Edits to an antibody Fv against a Sulfurimonas DUF255 domain-containing protein

Target, the DUF255 domain-containing protein (possibly a single domain of it): MRKLLLIALLATLSFAQSYKDFARDYGYETVYSVAFAKAKKEKKPILMVQVTNYCPWCRKLEKKVLAKEKINTDIHKRFIPLIVNREEAVLPKRFTTPIVPVTYIIDYKDDTKFTKIMGYKNKKDFAHLIK

Starting Fv: VH: EVQLVQSGAEVKKPGESLRISCKGSGYTFTDYTIEWVRQMPGKGLEWMGDIQPHYSEITYSPSFQGHVTISADKSISTAYLQWSSLKASDTAMYYCARSGPGLKRGFDYWGQGTLVTVSS VL: DIVMTQTPLSLPVTPGEPASISCKSSQSLLDGNGIINQLTWYLQKPGQSPQLLIYWASNRFSGVPDRFSGSGSGTDFTLKISRVEAEDVGVYYCQNIRSYPFTFGQGTKLEIK

The two are predicted to dock like this:
């Protein structure tokens, strides 16, 4: 019983950190208010990806799309990249989502102005939608 | 230690104004939403509304929209519930509670409650 | 508004026996990804503020004894107490936290026979 609880806790902690590992490896912000301040300073929109724990489609978006060199380079040129976990993120209520992954493109002057990409999109479609 | 400390009991007359408070401590106040819950004498729990203090974002239950005002002063880690004109039917226990951050896990810490009595 | 219906409303129990409380919602509390049931259980002991027992249908809050367990999905949820103790007396509430307004069930009063 104690060993099973310990294994379950460790697995939960490891999974909860996976988006932060992605953020570290690909240069994404993880705090909305920090990303918005940076967006204002650099005059670039925010590209915010919302994920959750135990989300295969979120991991697929990270690995098969966002991690690809060409897309990652383009995102860093044009946006302030941000990845947050909806289970813990401190966000304006307008970014509440019942479905993940979701990608928001948020204006740097007025964060009530945004577009969103619902769900997983493959590399080709995602690249087209963030144009 | 996470604490929510509410202002003391109030005895009021119909038509009077009132503001009650809920002070959070032991955590980063602006990371969490403050929820307001009414419990009428001998009755169950009723969600009234909430505020996310970082963004000053308020949501009201339709039953309470226009009847109360929710606000916060994040510089002193305090949320408020306010009536401009009390009615006898406002006699109840009022709780504040904490939720979040992010996808809510329920209301994890509760204030001690503020008893409001409104009688002629 | 999501209507939360608890049964029974009154639950007399002999100490040491199990107890079970049903909560049904008028709409699914499962999130859009089909992962998280946004249903919460509370206990309000006599003269006290409510306290969180179970979140997301089946997760015990910190410090809650393991005799409390939550189960169910979608619209049908159950709180179980494997062996009722005297300190478990009070009113149990389920709550929708999936969508505004965050409605509560009517409450189930648990009493020792």
């Amino acid at each position: 019983m104690r060993k099973l609880l310990l294994i379950a806790l460790l697995a939960t902690l490891s999974f909860a950190q996976s988006y932060k590992d992605f953020a570290r490896d690909y240069g994404y912000e993880t705090v909305y208010s920090v990303a918005f301040a940076k967006a204002k300073k650099e005059k670039k929109p925010i590209l915010m990806v919302q994920v959750t724990n135990y989300c295969p489609w979120c991991r697929k978006l990270e690995k098969k799309v966002l991690a690809k060199e060409k897309i990652n380079t383009d995102i860093h040129k044009r946006f302030i990249p941000l990845i947050v976990n909806r289970e813990e993120a401190v966000l304006p209520k307008r970014f509440t989502t019942p479905i993940v992954p979701v990608t928001y493109i948020i204006d740097y002057k007025d964060d009530t102005k945004f577009t969103k990409i619902m769900g997983y999109k493959n590399k080709k479609d995602f690249a087209h939608l963030i144009k | 230690e996470v604490q929510l400390v509410q202002s003391g009991a109030e005895v009021k007359k119909p038509g009077e104004s009132l503001r009650i408070s809920c002070k959070g401590s032991g955590y980063t106040f602006t990371d969490y939403t403050i929820e307001w819950v009414r419990q009428m004498p001998g009755k169950g729990l009723e969600w009234m509304g909430d505020i996310q203090p970082h963004y000053s974002e308020i949501t009201y239950s339709p039953s309470f929209q226009g009847h109360v005002t929710i606000s916060a002063d994040k510089s002193i880690s305090t949320a408020y519930l306010q009536w401009s004109s009390l009615k006898a039917s406002d006699t109840a226990m009022y709780y504040c509670a904490r939720s979040g951050p992010g996808l809510k896990r329920g209301f994890d810490y509760w204030g001690q409650g503020t008893l409001v009595t409104v009688s002629s | 508004d999501i209507v939360m219906t608890q049964t029974p409303l009154s639950l007399p129990v002999t100490p040491g026996e199990p107890a079970s409380i049903s909560c049904k919602s008028s709409q699914s509390l499962l999130d859009g990804n089909g992962i998280i049931n946004q249903l919460t259980w509370y206990l309000q002991k006599p003269g006290q503020s409510p306290q969180l027992l179970i979140y997301w249908a089946s997760n015990r809050f910190s410090g809650v004894p393991d005799r409390f367990s939550g189960s169910g999905s979608g619209t049908d949820f159950t709180l179980k107490i494997s062996r009722v103790e005297a300190e478990d007396v009070g009113v149990y509430y389920c709550q929708n936290i999936r969508s505004y307004p965050f409605t509560f069930g009517q409450g189930t009063k648990l009493e020792i026979k």

Heavy- and light-chain residues carry the prefixes H: and L:, and target residues have none. Numbering is sequential along each chain rather than by an antibody scheme. None of these antibodies was made or assayed; all structures and binding effects are predictions.

The modelled site centred on target residues R86 to R94, where charged side chains flank a hydrophobic stretch. CDR-H3 ran along R86 to V90, and CDR-H2 covered V90 to R94 together with Y32. CDR-L1 reached R86, E87 and a second segment, P98 to V100. Each design was built on, and compared with, the best one up to that point, called the parent.

Design 1. L:I35N, in CDR-L1, was favored by the calculation. The isoleucine had only grazed T52, N53 and Y54, and the asparagine kept a light touch on Y54. A polar amide may suit this rim position better than a hydrophobic side chain with little to pack against, although such sparse contacts did not establish a cause. The edit was carried forward.

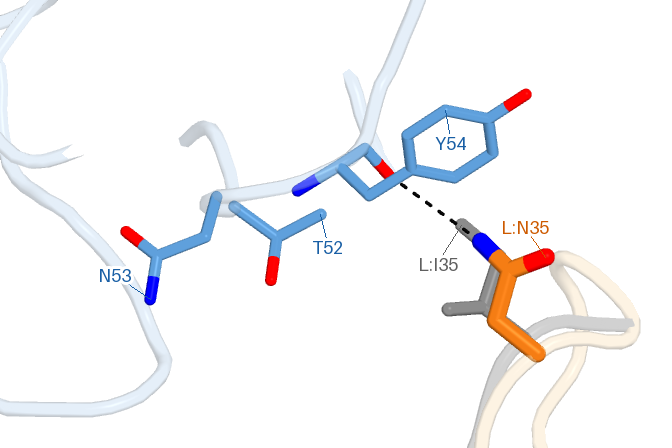
L:I35N beside T52, N53 and Y54, with the old side chain in gray, the new one in orange and target residues in blue. Dashes in these pictures mark polar contacts in a single prediction; a bond that most other predictions lack is treated as absent in the text.

Design 2. With H:K104R, in CDR-H3, computed binding went down. The lysine had no stable contact with the target, whereas the arginine lay near K93. The edit thus brought two positive charges together without providing a partner, though proximity alone did not show that repulsion caused the loss. The parent was retained.

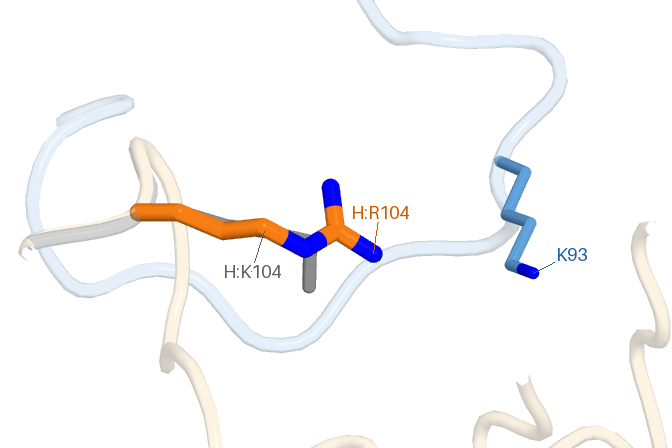
H:K104R and target K93.

Design 3. H:D31L/H:G102R was strongly disfavored by the calculation and was discarded. In the parent, H:D31 of CDR-H1 rested against V90, and H:G102 of CDR-H3 formed a main-chain hydrogen bond with the A89 backbone. The variant could not be placed reliably on the target. So close an approach of two backbones may leave no room for arginine, but the effects of the two edits were not separated.

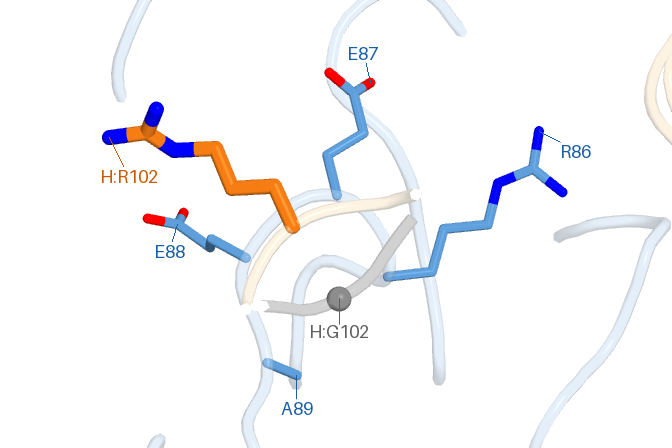
H:G102R, overlaid on the parent's pose, with R86, E87, E88 and A89.

Design 4. L:G32A, in CDR-L1, was expected to reduce affinity sharply. The glycine had been hydrogen-bonded to P98, backbone to backbone, and adding a single methyl group left the binding mode uncertain. Glycine fits tight spaces and adopts backbone angles that are costly for other residues, and either property could have mattered here. The edit was dropped.

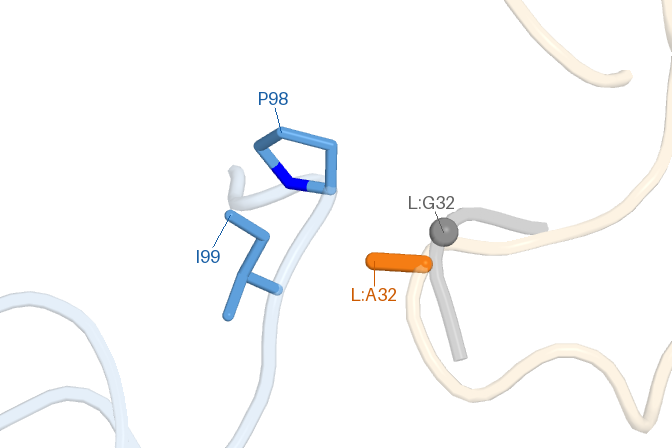
L:G32A next to P98 and I99.

Design 5. L:G32E lowered computed binding by a large margin and was not kept. No dependable pose emerged to show whether the bond to P98 survived. Glutamate might in principle have paired with nearby R86, but its failure alongside alanine suggested that the loss of glycine itself was the problem.

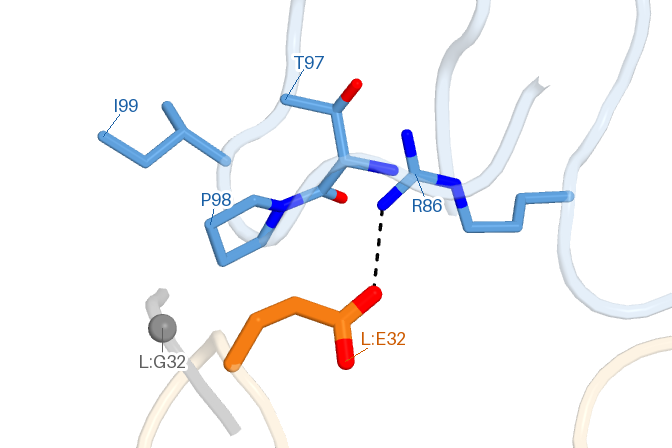
L:G32E with R86, T97, P98 and I99.

Design 6. The pair H:E57H/H:R105N was expected to hurt binding severely. H:E57, in CDR-H2, had lain against P92 and K93, hydrogen-bonded with K93 and formed a salt bridge with R94. H:R105, in CDR-H3, had engaged both the backbone and the carboxylate of E87. The variant had no trustworthy pose. Removing charges complementary to the target was a plausible cause, but neither edit could be blamed individually, and the parent stood.

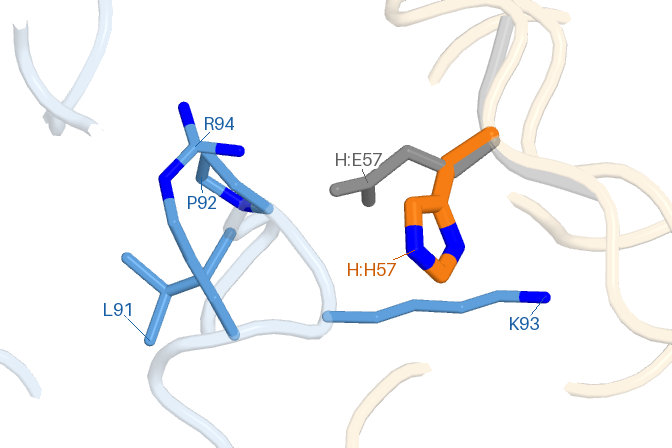
H:E57H, superposed on the parent's pose, with L91, P92, K93 and R94.

Design 7. Computed binding fell steeply with H:G102Y. The parent's backbone pairing with A89 gave way to a complex that could not be modelled with confidence. This edit isolated the position and suggested that a bulky side chain does not fit where CDR-H3 meets the target loop, which could also account for design 3. Glycine was retained.

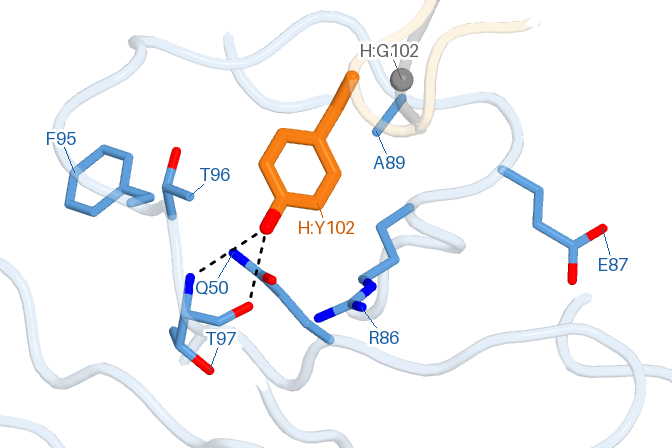
H:G102Y among Q50, R86, E87, A89 and F95 to T97.

Design 8. H:Y55F, in CDR-H2, was expected to enhance affinity. The tyrosine had packed against Y32, V90, L91 and P92 and hydrogen-bonded to the V90 backbone. Phenylalanine gave up that bond and preserved the packing. The ring therefore appeared to be what this hydrophobic patch needed, and the hydroxyl's bond may not have repaid the cost of removing it from water. This design became the parent.

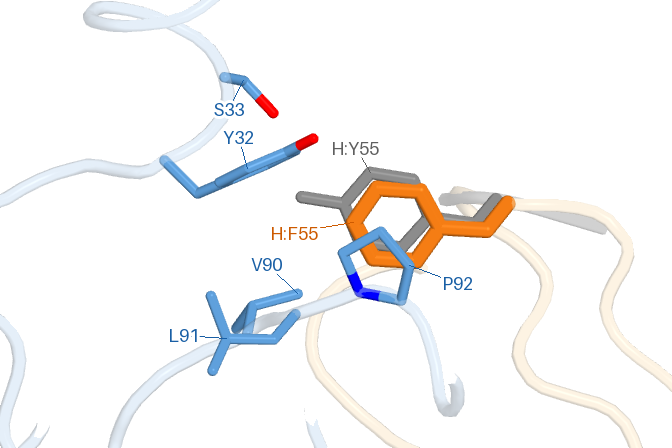
H:Y55F with Y32, S33, V90, L91 and P92.

Design 9. For H:E57R/L:G32S, computed binding dropped far below that of the parent. H:E57 had contacted P92 and K93, and L:G32 had bonded to the P98 backbone; the new residues could not be located reliably. Arginine would bring a positive charge toward K93 and R94, but designs 4 and 5 suggested that replacing the glycine could have been enough by itself. Neither edit was kept.

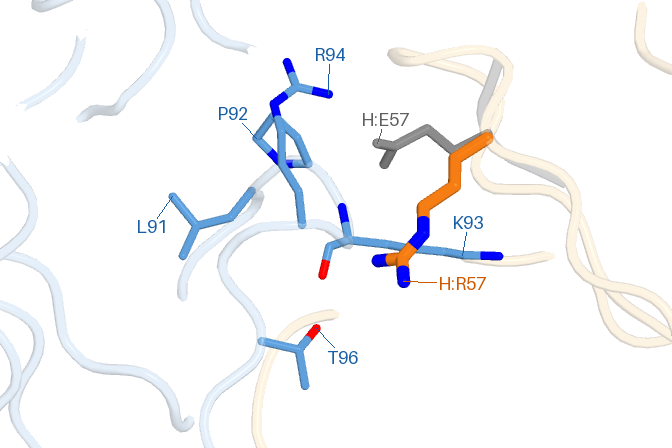
H:E57R, laid onto the parent's pose, with L91 to R94 and T96.

Design 10. H:H54L/H:E57D, both in CDR-H2, was expected to help. The histidine had brushed S33, and the leucine also lightly reached V90. The shorter aspartate kept the negative charge, the packing on K93 and the hydrogen bond to its backbone, but no longer lay against P92. Elsewhere, a bond that L:N35 made to the Y54 backbone in the parent was lost. The contacts did not reveal which edit supplied the gain, and both were carried forward.

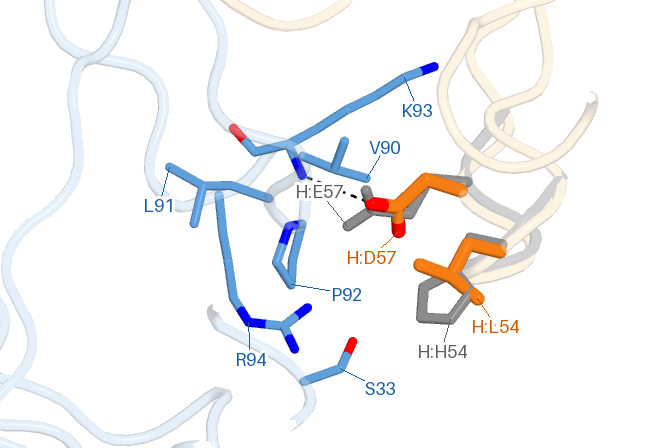
H:H54L/H:E57D with S33 and V90 to R94.

Design 11. H:K104R, made on this newer parent, left computed binding essentially unchanged. Arginine again sat near K93, where lysine had made no lasting contact, so that proximity did not always carry a net penalty. L:N35 regained its bond to the Y54 backbone, and L:Y100 of CDR-L3 formed one to K93, possibly offsetting any repulsion. The edit was not adopted.

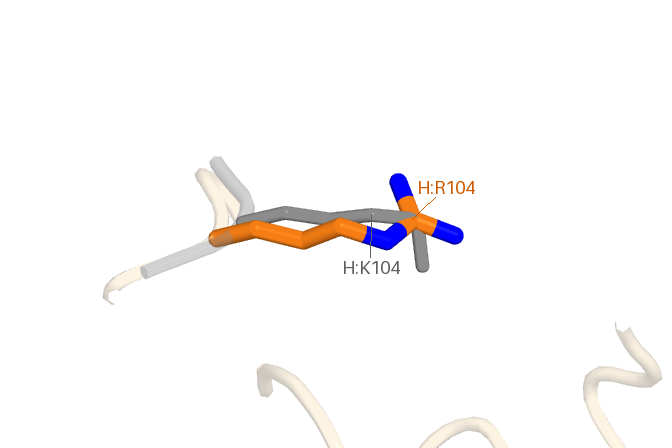
H:K104R, with no target residue near enough to be drawn.

Design 12. With H:G106Y, in CDR-H3, computed binding went up, and the design became the parent. Neither residue made a steady contact with the target, but the surrounding interface shifted. H:P101 gained packing on V90, H:L103 a backbone-to-backbone hydrogen bond with E87, and L:N33 a hydrogen bond to R86. Meanwhile, E87 lost its salt bridge with H:R105 and its packing with L:W56. The tyrosine probably acted indirectly, perhaps by restricting the conformation of the loop.

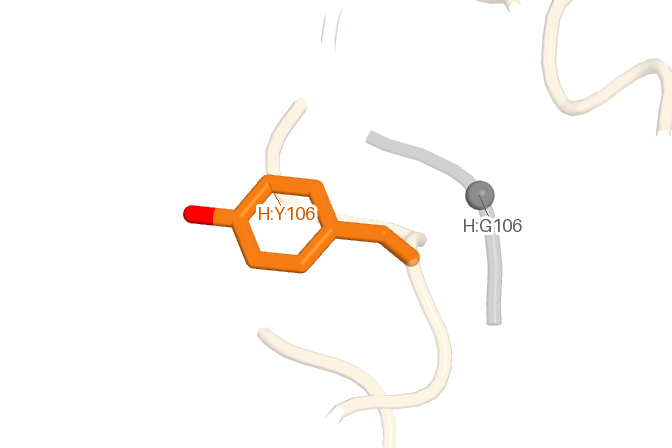
H:G106Y, with no target residue within drawing distance.

Design 13. H:K104A/L:L30S was disfavored by the calculation and was set aside. H:K104 had skimmed E87 and E88 in this parent, and alanine reached only E87. Neither L:L30 nor its replacement held a contact with the target, yet nearby L:N33 lost its packing on I99. The cost could have come from removing a positive charge near the glutamates, from loosening CDR-L1, or from both.

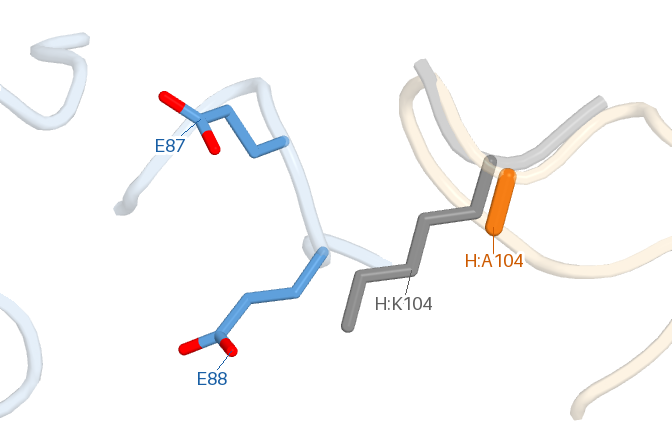
H:K104A beside E87 and E88.

Design 14. H:D57E/H:G102T was expected to reduce affinity greatly. The parent held K93 through H:D57 and A89 through H:G102, whereas the variant had no well-defined placement. Glutamate at H:57 had been accommodated in earlier parents, so the branched threonine in place of glycine was the likelier cause, although it was not examined alone. Both edits were discarded.

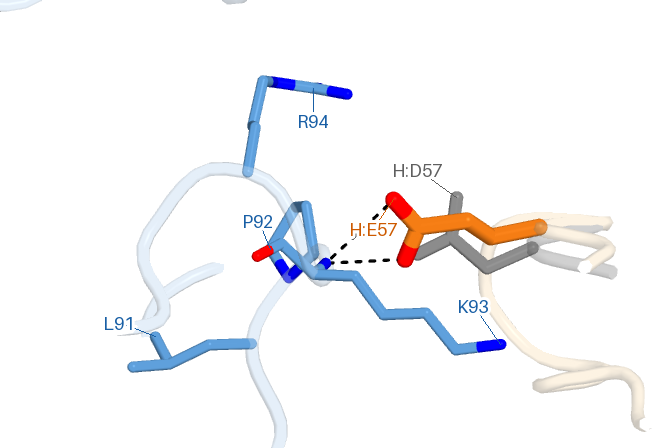
H:D57E with L91, P92, K93 and R94.

Design 15. H:K104R, now in the presence of H:Y106, was about neutral in the calculation. Like lysine, arginine made only glancing contact with E87 and E88, and a new hydrogen bond from the H:I58 backbone to K93 brought no evident benefit. The two basic residues seemed interchangeable in this setting, and the parent was kept.

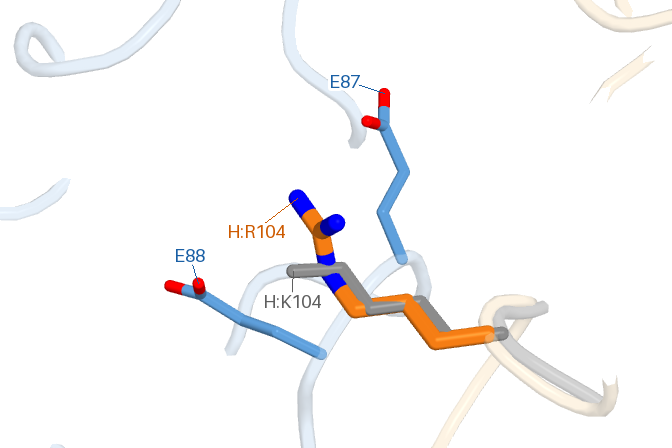
H:K104R beside E87 and E88.

Design 16. H:P101Y, in CDR-H3, made no appreciable difference to computed binding. Proline had packed against E88 and V90, and tyrosine kept only V90. H:K104 gained packing and a salt bridge with E88, and H:Q52 came to rest on K93, while the backbone bonds from H:G102 to A89 and from H:L103 to R86 were lost. These changes may have roughly cancelled. The edit was not carried forward.

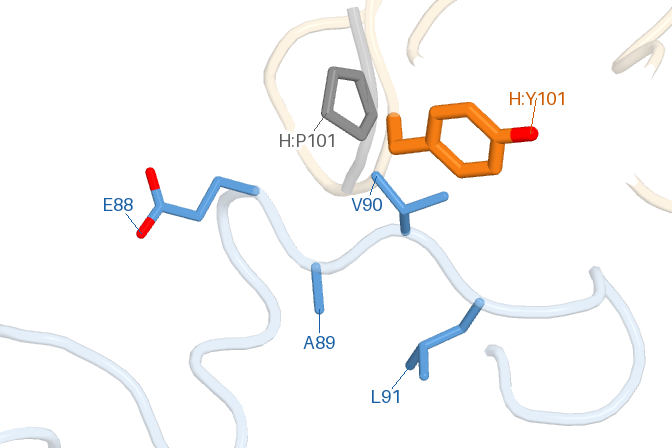
H:P101Y with E88, A89, V90 and L91.

Design 12 was the best overall. It carried H:H54L/H:Y55F/H:E57D/H:G106Y/L:I35N, was strongly favored over the starting Fv by the calculation, and had a confidently predicted interface.

Final Fv: VH: EVQLVQSGAEVKKPGESLRISCKGSGYTFTDYTIEWVRQMPGKGLEWMGDIQPLFSDITYSPSFQGHVTISADKSISTAYLQWSSLKASDTAMYYCARSGPGLKRYFDYWGQGTLVTVSS VL: DIVMTQTPLSLPVTPGEPASISCKSSQSLLDGNGNINQLTWYLQKPGQSPQLLIYWASNRFSGVPDRFSGSGSGTDFTLKISRVEAEDVGVYYCQNIRSYPFTFGQGTKLEIK

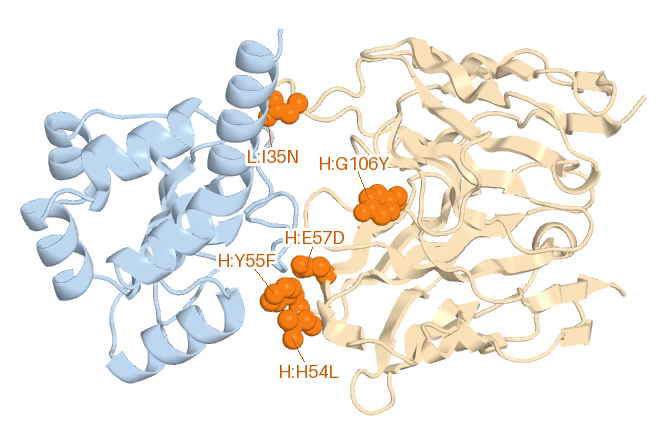
The whole final complex, with the target in pale blue, the Fv in pale orange and the side chains that differ from the start as orange spheres.

For this target, the predictions favored close backbone contact with its loops: H:G102 with A89, H:L103 with R86 and E87, and L:G32 with P98. They favored an aromatic ring at H:55, phenylalanine over tyrosine, against Y32, V90, L91 and P92, with H:P101 also covering V90. The target's basic residues were met by acidic and polar partners, K93 by H:D50, H:D57, H:T59 and L:Y100, and R86 by L:D31 and L:N33. L:N33 also lay against I99 and V100. At the periphery, the calculation preferred asparagine at L:35, tyrosine over glycine at H:106, and leucine at H:54 in combination with aspartate at H:57.

Above all, the predictions argued against replacing H:G102 or L:G32, since every design that did so lost much of its computed binding. Removing the acid at H:57 was also disfavored, though only ever alongside another edit, and arginine at H:104 offered no predicted gain on any parent.